The starting design is a 115-residue nanobody (VHH), modelled against a cation transporter from Gammaproteobacteria. The target sequence may cover just one domain of that protein.

Target: MNEINLEQVRAAMFTDPGVKAVDDLRLVPAKEHGRAIAATITVAAPSVDLDLVHAVTARVLADQFGIDQVMLCFNDPGPVPPPPTAAPLKKL

Starting design: QVQLVESGGGLVQAGGSLRLSCAASGFTGSILLMAWYRQAPGKEREWVAAINVSLGITKYADSVKGRFTISRDNAKNTVYLQMNSLKPEDTAVYYCYVRDDDEYWGQGTQVTVSA

Predicted starting complex, target first:
């Protein structure tokens, strides 16, 4: 059972609200045996710890899918949308 | 129409417990992540807890580890935050956050912990 469902892999990469988007997810050649993936992650804020995101992602994908290498590029985020306030803009 | 309905906030004494709920409806695709944030008066909003929907993996901010538990009901697209051993510093407006390809925020529910 060696098939990897990339849709399931993408869904699993949302381990942290610091991950805003996952794009360009694909299998790539691994250095030795096993499987490698590449993806581009958009982070939710500049304060997101990129090394931690990489480490957590790699652990999850290894444990759940047997993926041996994870190669990530990171995009800068856009502004995080604010939550709705208690007083909507159109009310007095 | 995507809708988030939060409930469970209130006033509680320190050491007490509350359970927050957020029912998500109107999603046609798969929800990827559900989470809780909070914002105390005069502070910036901070992440509290998150659950990855496909794997059920949970994560917590250090300030709440061991006291708060995030969980979900798959059948209802409802996320919960069980808050135990509450402290006055947990006083905040708590926001539900749900993500598919888009981000959605709840209106917030007030939690007040009195000394």

Every structure here is computed, and every change in binding is a model's assessment of the interface, not a measurement. Residues are numbered sequentially along each chain, without an antibody numbering scheme.

The nanobody sits over a target loop running from F14 to P17. Its L33, Y37, W47 and A50 gather around the target's P17, while its N52 hydrogen bonds to the backbone of target A11, A12 and F14. Nearby in CDR2, L55 and I57 rest against the target's helices. Salt bridges link binder K59 to target D16 and binder D101 to target R10. This design is the current lead until a variant beats it, and each variant is built on the lead of the moment.

The first variant pairs L55N in CDR2 with D101W in CDR3, and the change seems to hurt predicted binding. L55 lay against target A12 and Q64, and D101 paired with target R10. The variant cannot be placed with confidence, so the cause could be the lost hydrophobic contact, the lost charge or both.

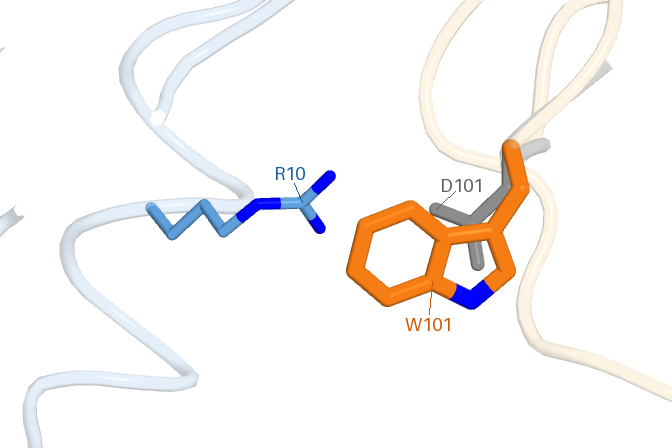
D101W overlaid on the earlier pose near target R10, with the old side chain gray, the new one orange and the target blue. Throughout, dashed lines are the polar contacts of just the one model drawn; a bond that most other predictions lack is treated as absent in the text.

With E103S introduced in CDR3, predicted affinity falls. The glutamate only grazed target K20, yet with serine there the nanobody has no reliable placement. A negative charge near that lysine may matter even without close contact.

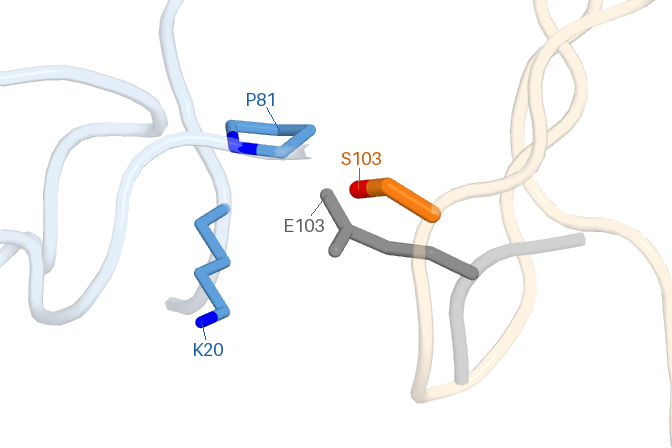
E103S with target K20 and P81.

In terms of modelled binding, L55S with R99V is a step backward from the current lead. R99, in CDR3, leaned on target F14 and K20 and hydrogen bonded to the K20 backbone, which a valine side chain cannot do. Serine also offers target A12 and Q64 less surface than leucine did. The new pose is uncertain, and neither substitution can be blamed alone.

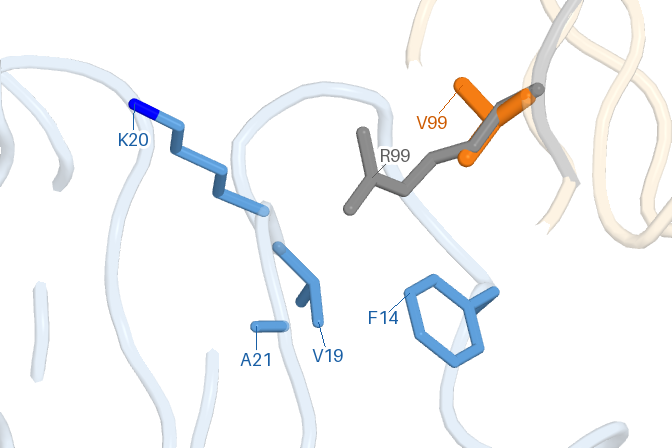
R99V overlaid on the earlier pose, with target F14, V19, K20 and A21.

Introduced by itself, R99L improves predicted binding and is carried forward. Leucine keeps the contact with target F14 while giving up arginine's hold on K20. Elsewhere, binder N52 gains contact with target T15, while binder Y37 and K59 lose their packing against P17 and D16, respectively. A compact hydrophobic side chain plausibly suits the phenyl ring of F14 better than a long charged one.

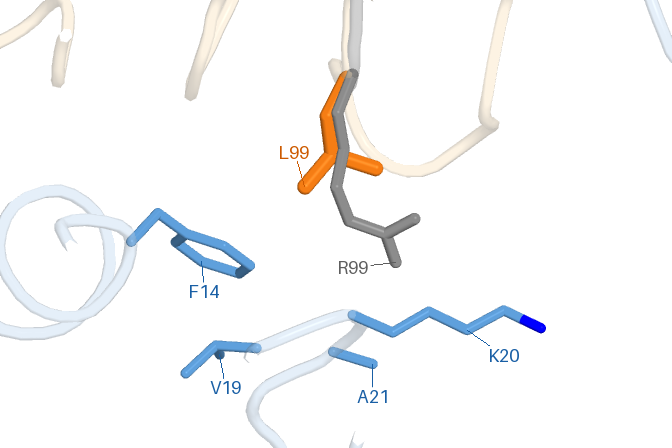
R99L beside target F14, V19, K20 and A21.

Relative to the current lead, N52Y with S54P greatly weakens the predicted association, leaving no dependable pose. N52 hydrogen bonded to the backbone of target A11 and F14, while S54 only skimmed A11 and A12. Tyrosine is probably too large to reproduce those bonds, and proline could distort CDR2.

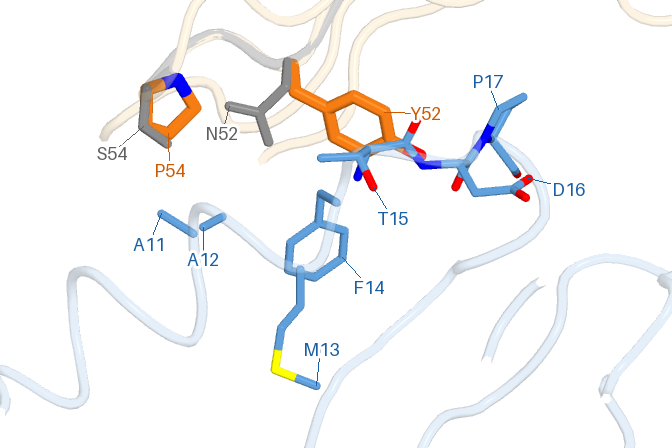
N52Y and S54P overlaid on the earlier pose, along target A11 through P17.

The E103W change seems to hurt badly in the prediction. In the current lead, E103 lies against target K20 and forms a salt bridge with it. Tryptophan, like serine before it, removes the charge and leaves the pose unresolved. With a small and a large replacement both losing, charge looks like the common factor.

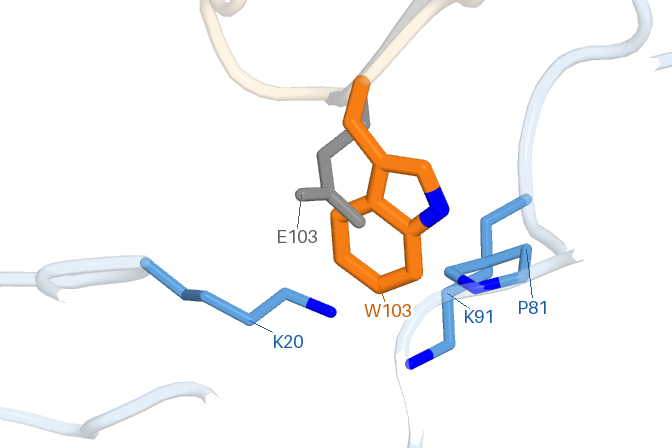
E103W with target K20, P81 and K91.

With L33I in CDR1 and Y104I in CDR3, expected affinity drops sharply and the placement becomes uncertain. L33 rested on target P17, whereas Y104 had no lasting target contact. Isoleucine branches closer to the backbone and may fit the proline poorly, but losing the tyrosine could also unsettle CDR3.

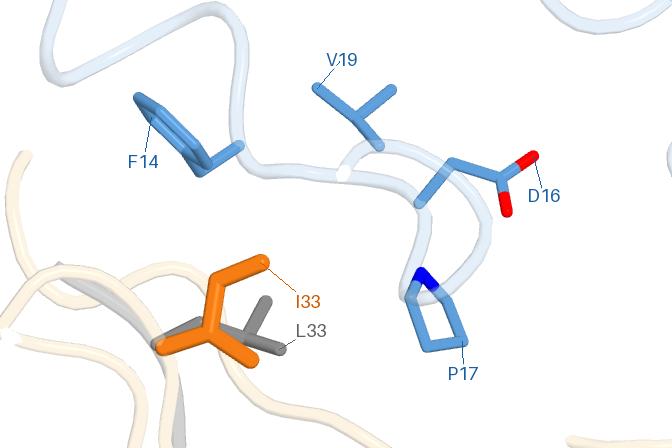
L33I overlaid on the earlier pose, near target F14, D16, P17 and V19.

For predicted binding, L33K is a long step backward. It replaces a leucine that touches target P17, and no trustworthy pose emerges. The likely difficulty is that a charged amine must give up water to sit against a nonpolar ring.

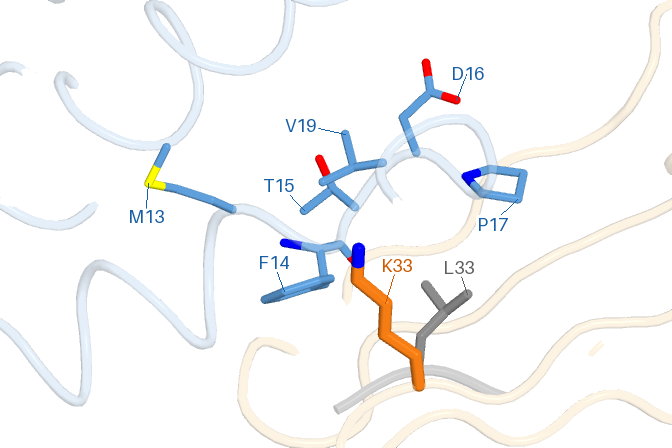
L33K overlaid on the earlier pose, with target M13 through P17 and V19.

Introduced together, S54N and D102E are a major setback for modelled binding, with no clear pose. Binder S54 only brushed target A11 and A12, and D102, in CDR3, made no consistent contact. The contacts do not explain so large a loss.

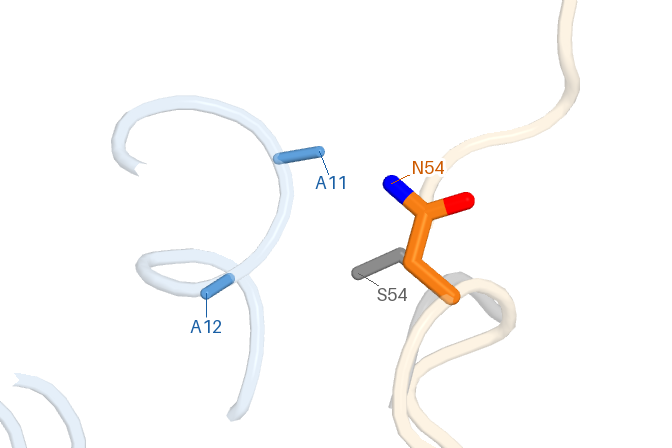
S54N overlaid on the earlier pose, beside target A11 and A12.

Compared with the current lead, D102M leaves the predicted association about the same and is not kept. Neither aspartate nor methionine holds a steady contact with the target. That tolerance hints that S54N was the costlier half of the previous pair, though it does not prove it.

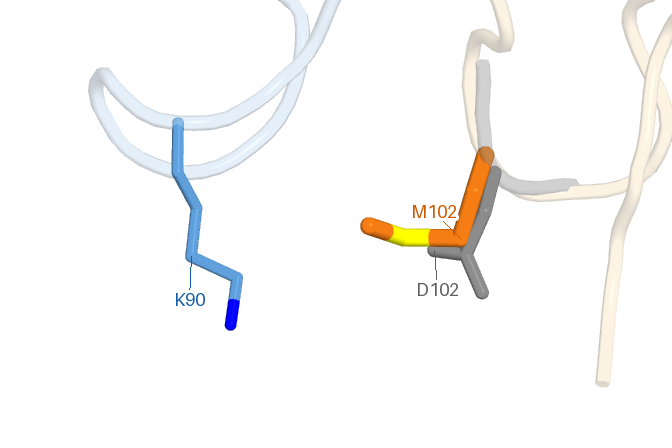
D102M with target K90.

The A50H and I57V changes, both in CDR2, seem to do serious harm to predicted binding. A50 sat at the edge of target P17, and I57 lay against target V60. Histidine may crowd the proline, and the shorter valine may fall short of the helix, but the variant has no settled pose in which to check either idea.

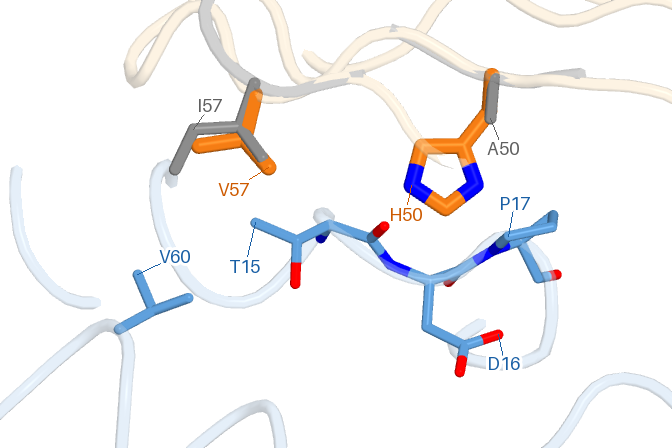
A50H and I57V overlaid on the earlier pose, with target T15, D16, P17 and V60.

With K59L introduced in CDR2, predicted affinity rises, and this variant becomes the current lead. Lysine formed a salt bridge with target D16, whereas leucine nestles against T15, D16 and V56. The pose shifts, bringing binder I57 onto target Q64 and taking binder L32 off target A11. A snug fit between loop and helix appears to be worth more here than a charge pair, which has to compete with water.

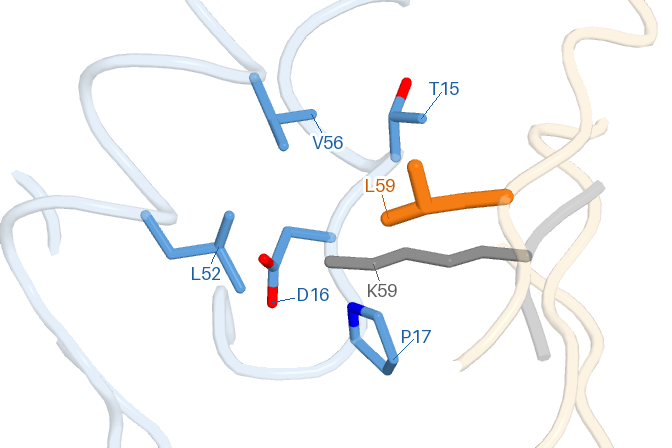
K59L among target T15, D16, P17, L52 and V56.

In terms of computed binding, S54F with E103R falls far behind the current lead and cannot be positioned reliably. Phenylalanine adds a large ring where serine just reached target A11 and A12. Arginine brings a positive charge to where glutamate met the positive target K20. Crowding or repulsion could each account for the result.

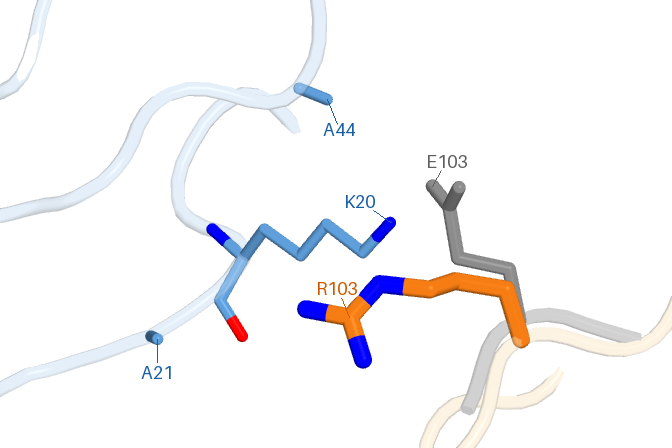
E103R overlaid on the earlier pose, with target K20, A21 and A44.

Introduced into this binder, L55F and D101G improve predicted binding, and both are carried forward. Phenylalanine keeps leucine's contacts with target A12 and Q64 and extends to Q8, A11 and F65. Binder N52 also gains a hydrogen bond to target T15, which binder I57 now touches too. Position 101 has no stable target contact before or after. The ring's wider reach across the helices is the more visible explanation, but glycine could contribute by changing how CDR3 bends.

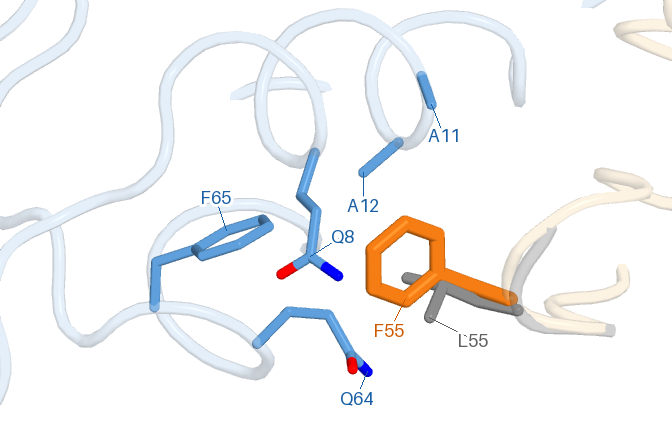
L55F with target Q8, A11, A12, Q64 and F65, the old binder overlaid on the new pose.

Relative to the current lead, A35S in CDR1 with S54G in CDR2 severely weakens the modelled association. A35 lightly touched target P17 and S54 lightly touched target A11, and neither replacement keeps a steady contact. The pose shifts, and binder A50 loses its contact with P17. Added polarity near the proline or a floppier CDR2 might be responsible.

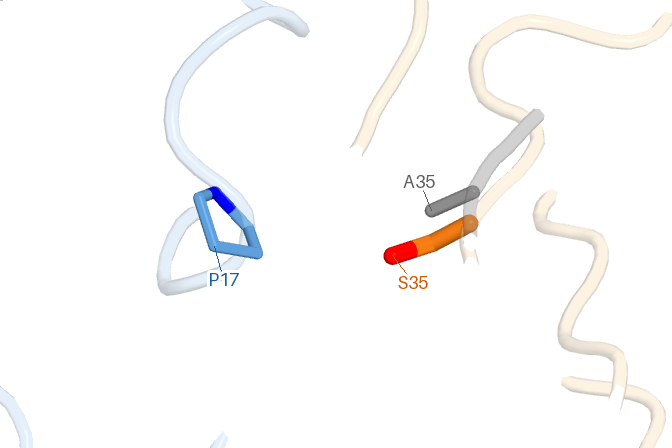
A35S with target P17.

The A50F change seems to hurt predicted binding a great deal. In the current lead, alanine's methyl group sits directly against target P17, and with phenylalanine the model finds no convincing arrangement. Together with the earlier variant containing A50H, this suggests there is room for only a small side chain.

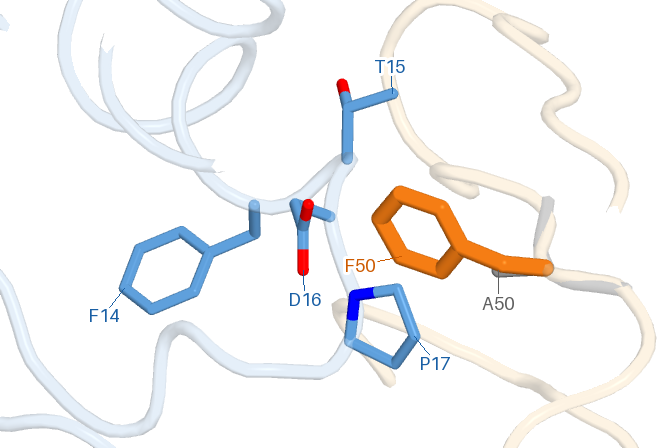
A50F overlaid on the earlier pose, next to target F14 through P17.

With L59K restoring the original lysine, predicted affinity falls steeply. The salt bridge to target D16 returns, but this position's contacts with T15 and V56 disappear. As the pose shifts, binder N52 loses its hydrogen bond to T15, binder F55 leaves A11, and binder L99 loses a contact it had picked up with K20. The reversal supports the idea that leucine here helps seat the rest of the interface.

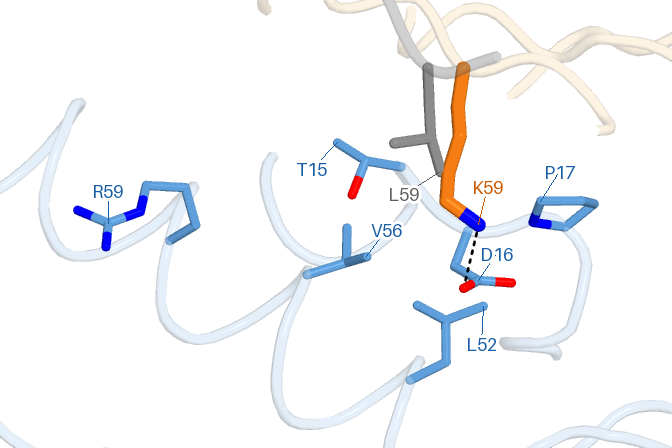
L59K among target T15, D16, P17, L52, V56 and R59.

For modelled binding, L33E is a large step backward. Leucine by now touches target F14, T15 and P17. Glutamate retains only P17 and sits close to the likewise negative target D16, with the nanobody in a different pose. Repulsion may add to the cost, but since lysine also fared badly, the broader inference is that this site prefers a nonpolar side chain.

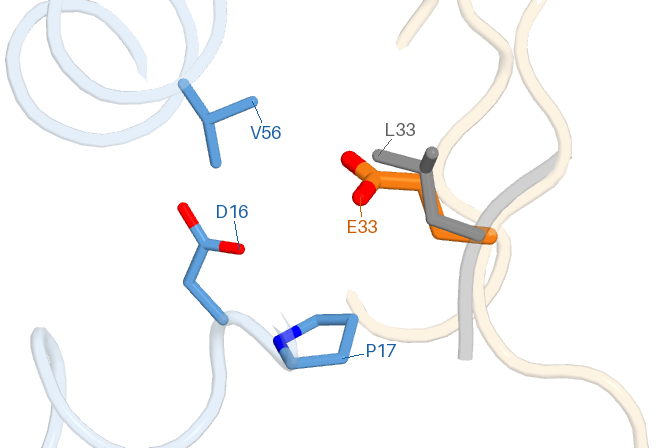
L33E with target D16, P17 and V56, the old binder overlaid on the new pose.

Introduced as a pair, I57L and Y97N are a heavy setback for predicted binding and leave the pose in doubt. I57 fitted against target T15, V60 and Q64, while Y97, in CDR3, made only glancing contact with target P17. Leucine's different branching may spoil the fit, or removing the aromatic ring may disturb the nanobody's own structure.

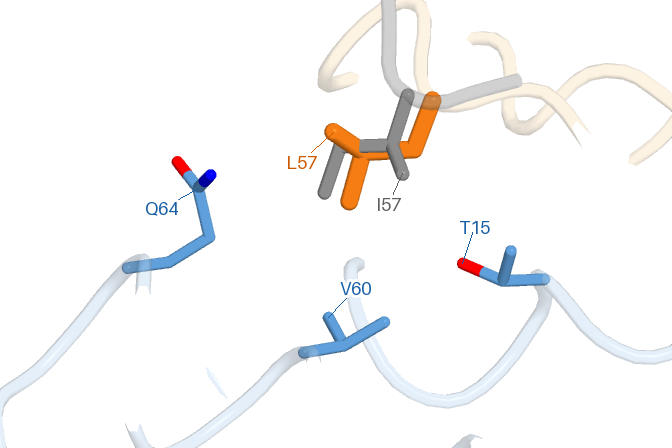
I57L with target T15, V60 and Q64.

The best design overall carries L55F, K59L, R99L and D101G. It is predicted to bind far better than the starting design, although confidence in its modelled interface is only moderate.

Final design: QVQLVESGGGLVQAGGSLRLSCAASGFTGSILLMAWYRQAPGKEREWVAAINVSFGITLYADSVKGRFTISRDNAKNTVYLQMNSLKPEDTAVYYCYVLDGDEYWGQGTQVTVSA

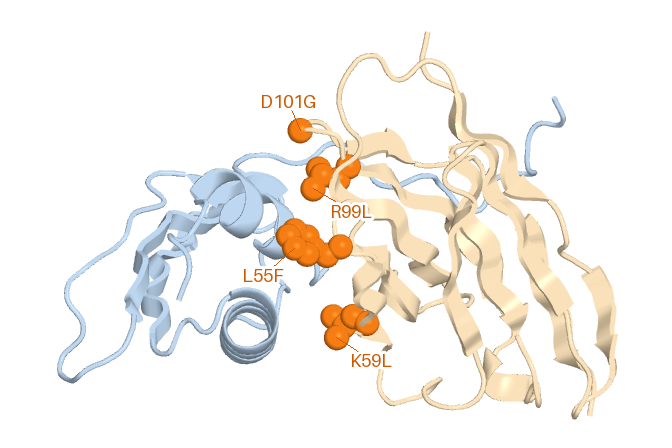
The whole final complex, with the target pale blue, the binder pale orange and the side chains that differ from the start as orange spheres.

Against this target, the predictions favor a close, mostly nonpolar fit around the loop from F14 to P17. Binder L33, Y37, W47 and A50 surround the target's P17, while binder L32, L33 and L99 cover F14. Position 33 does best with leucine and tolerates neither charge tried, position 50 appears to need a small side chain, and position 99 prefers leucine to arginine.

Toward the target's helices, the predictions favor hydrophobic side chains in CDR2. Binder L59 reaches target T15, D16 and V56, and it has the clearest support, beating lysine in both directions of the swap. Binder I57 meets T15, V60 and Q64, and binder F55 spans the patch from Q8 and A12 across to F65. The evidence for those two is less direct, since each was only changed alongside another position.

The polar contacts that look worth keeping are binder N52, which hydrogen bonds to target T15 and the backbone of A11 and F14, and the acidic binder E103 opposite target K20. Serine at binder position 54 is also safest left alone, as every pair that altered it lost heavily. Above all, the predictions argue against charge at binder position 33, bulk at 50, lysine at 59 and removal of the negative charge at 103.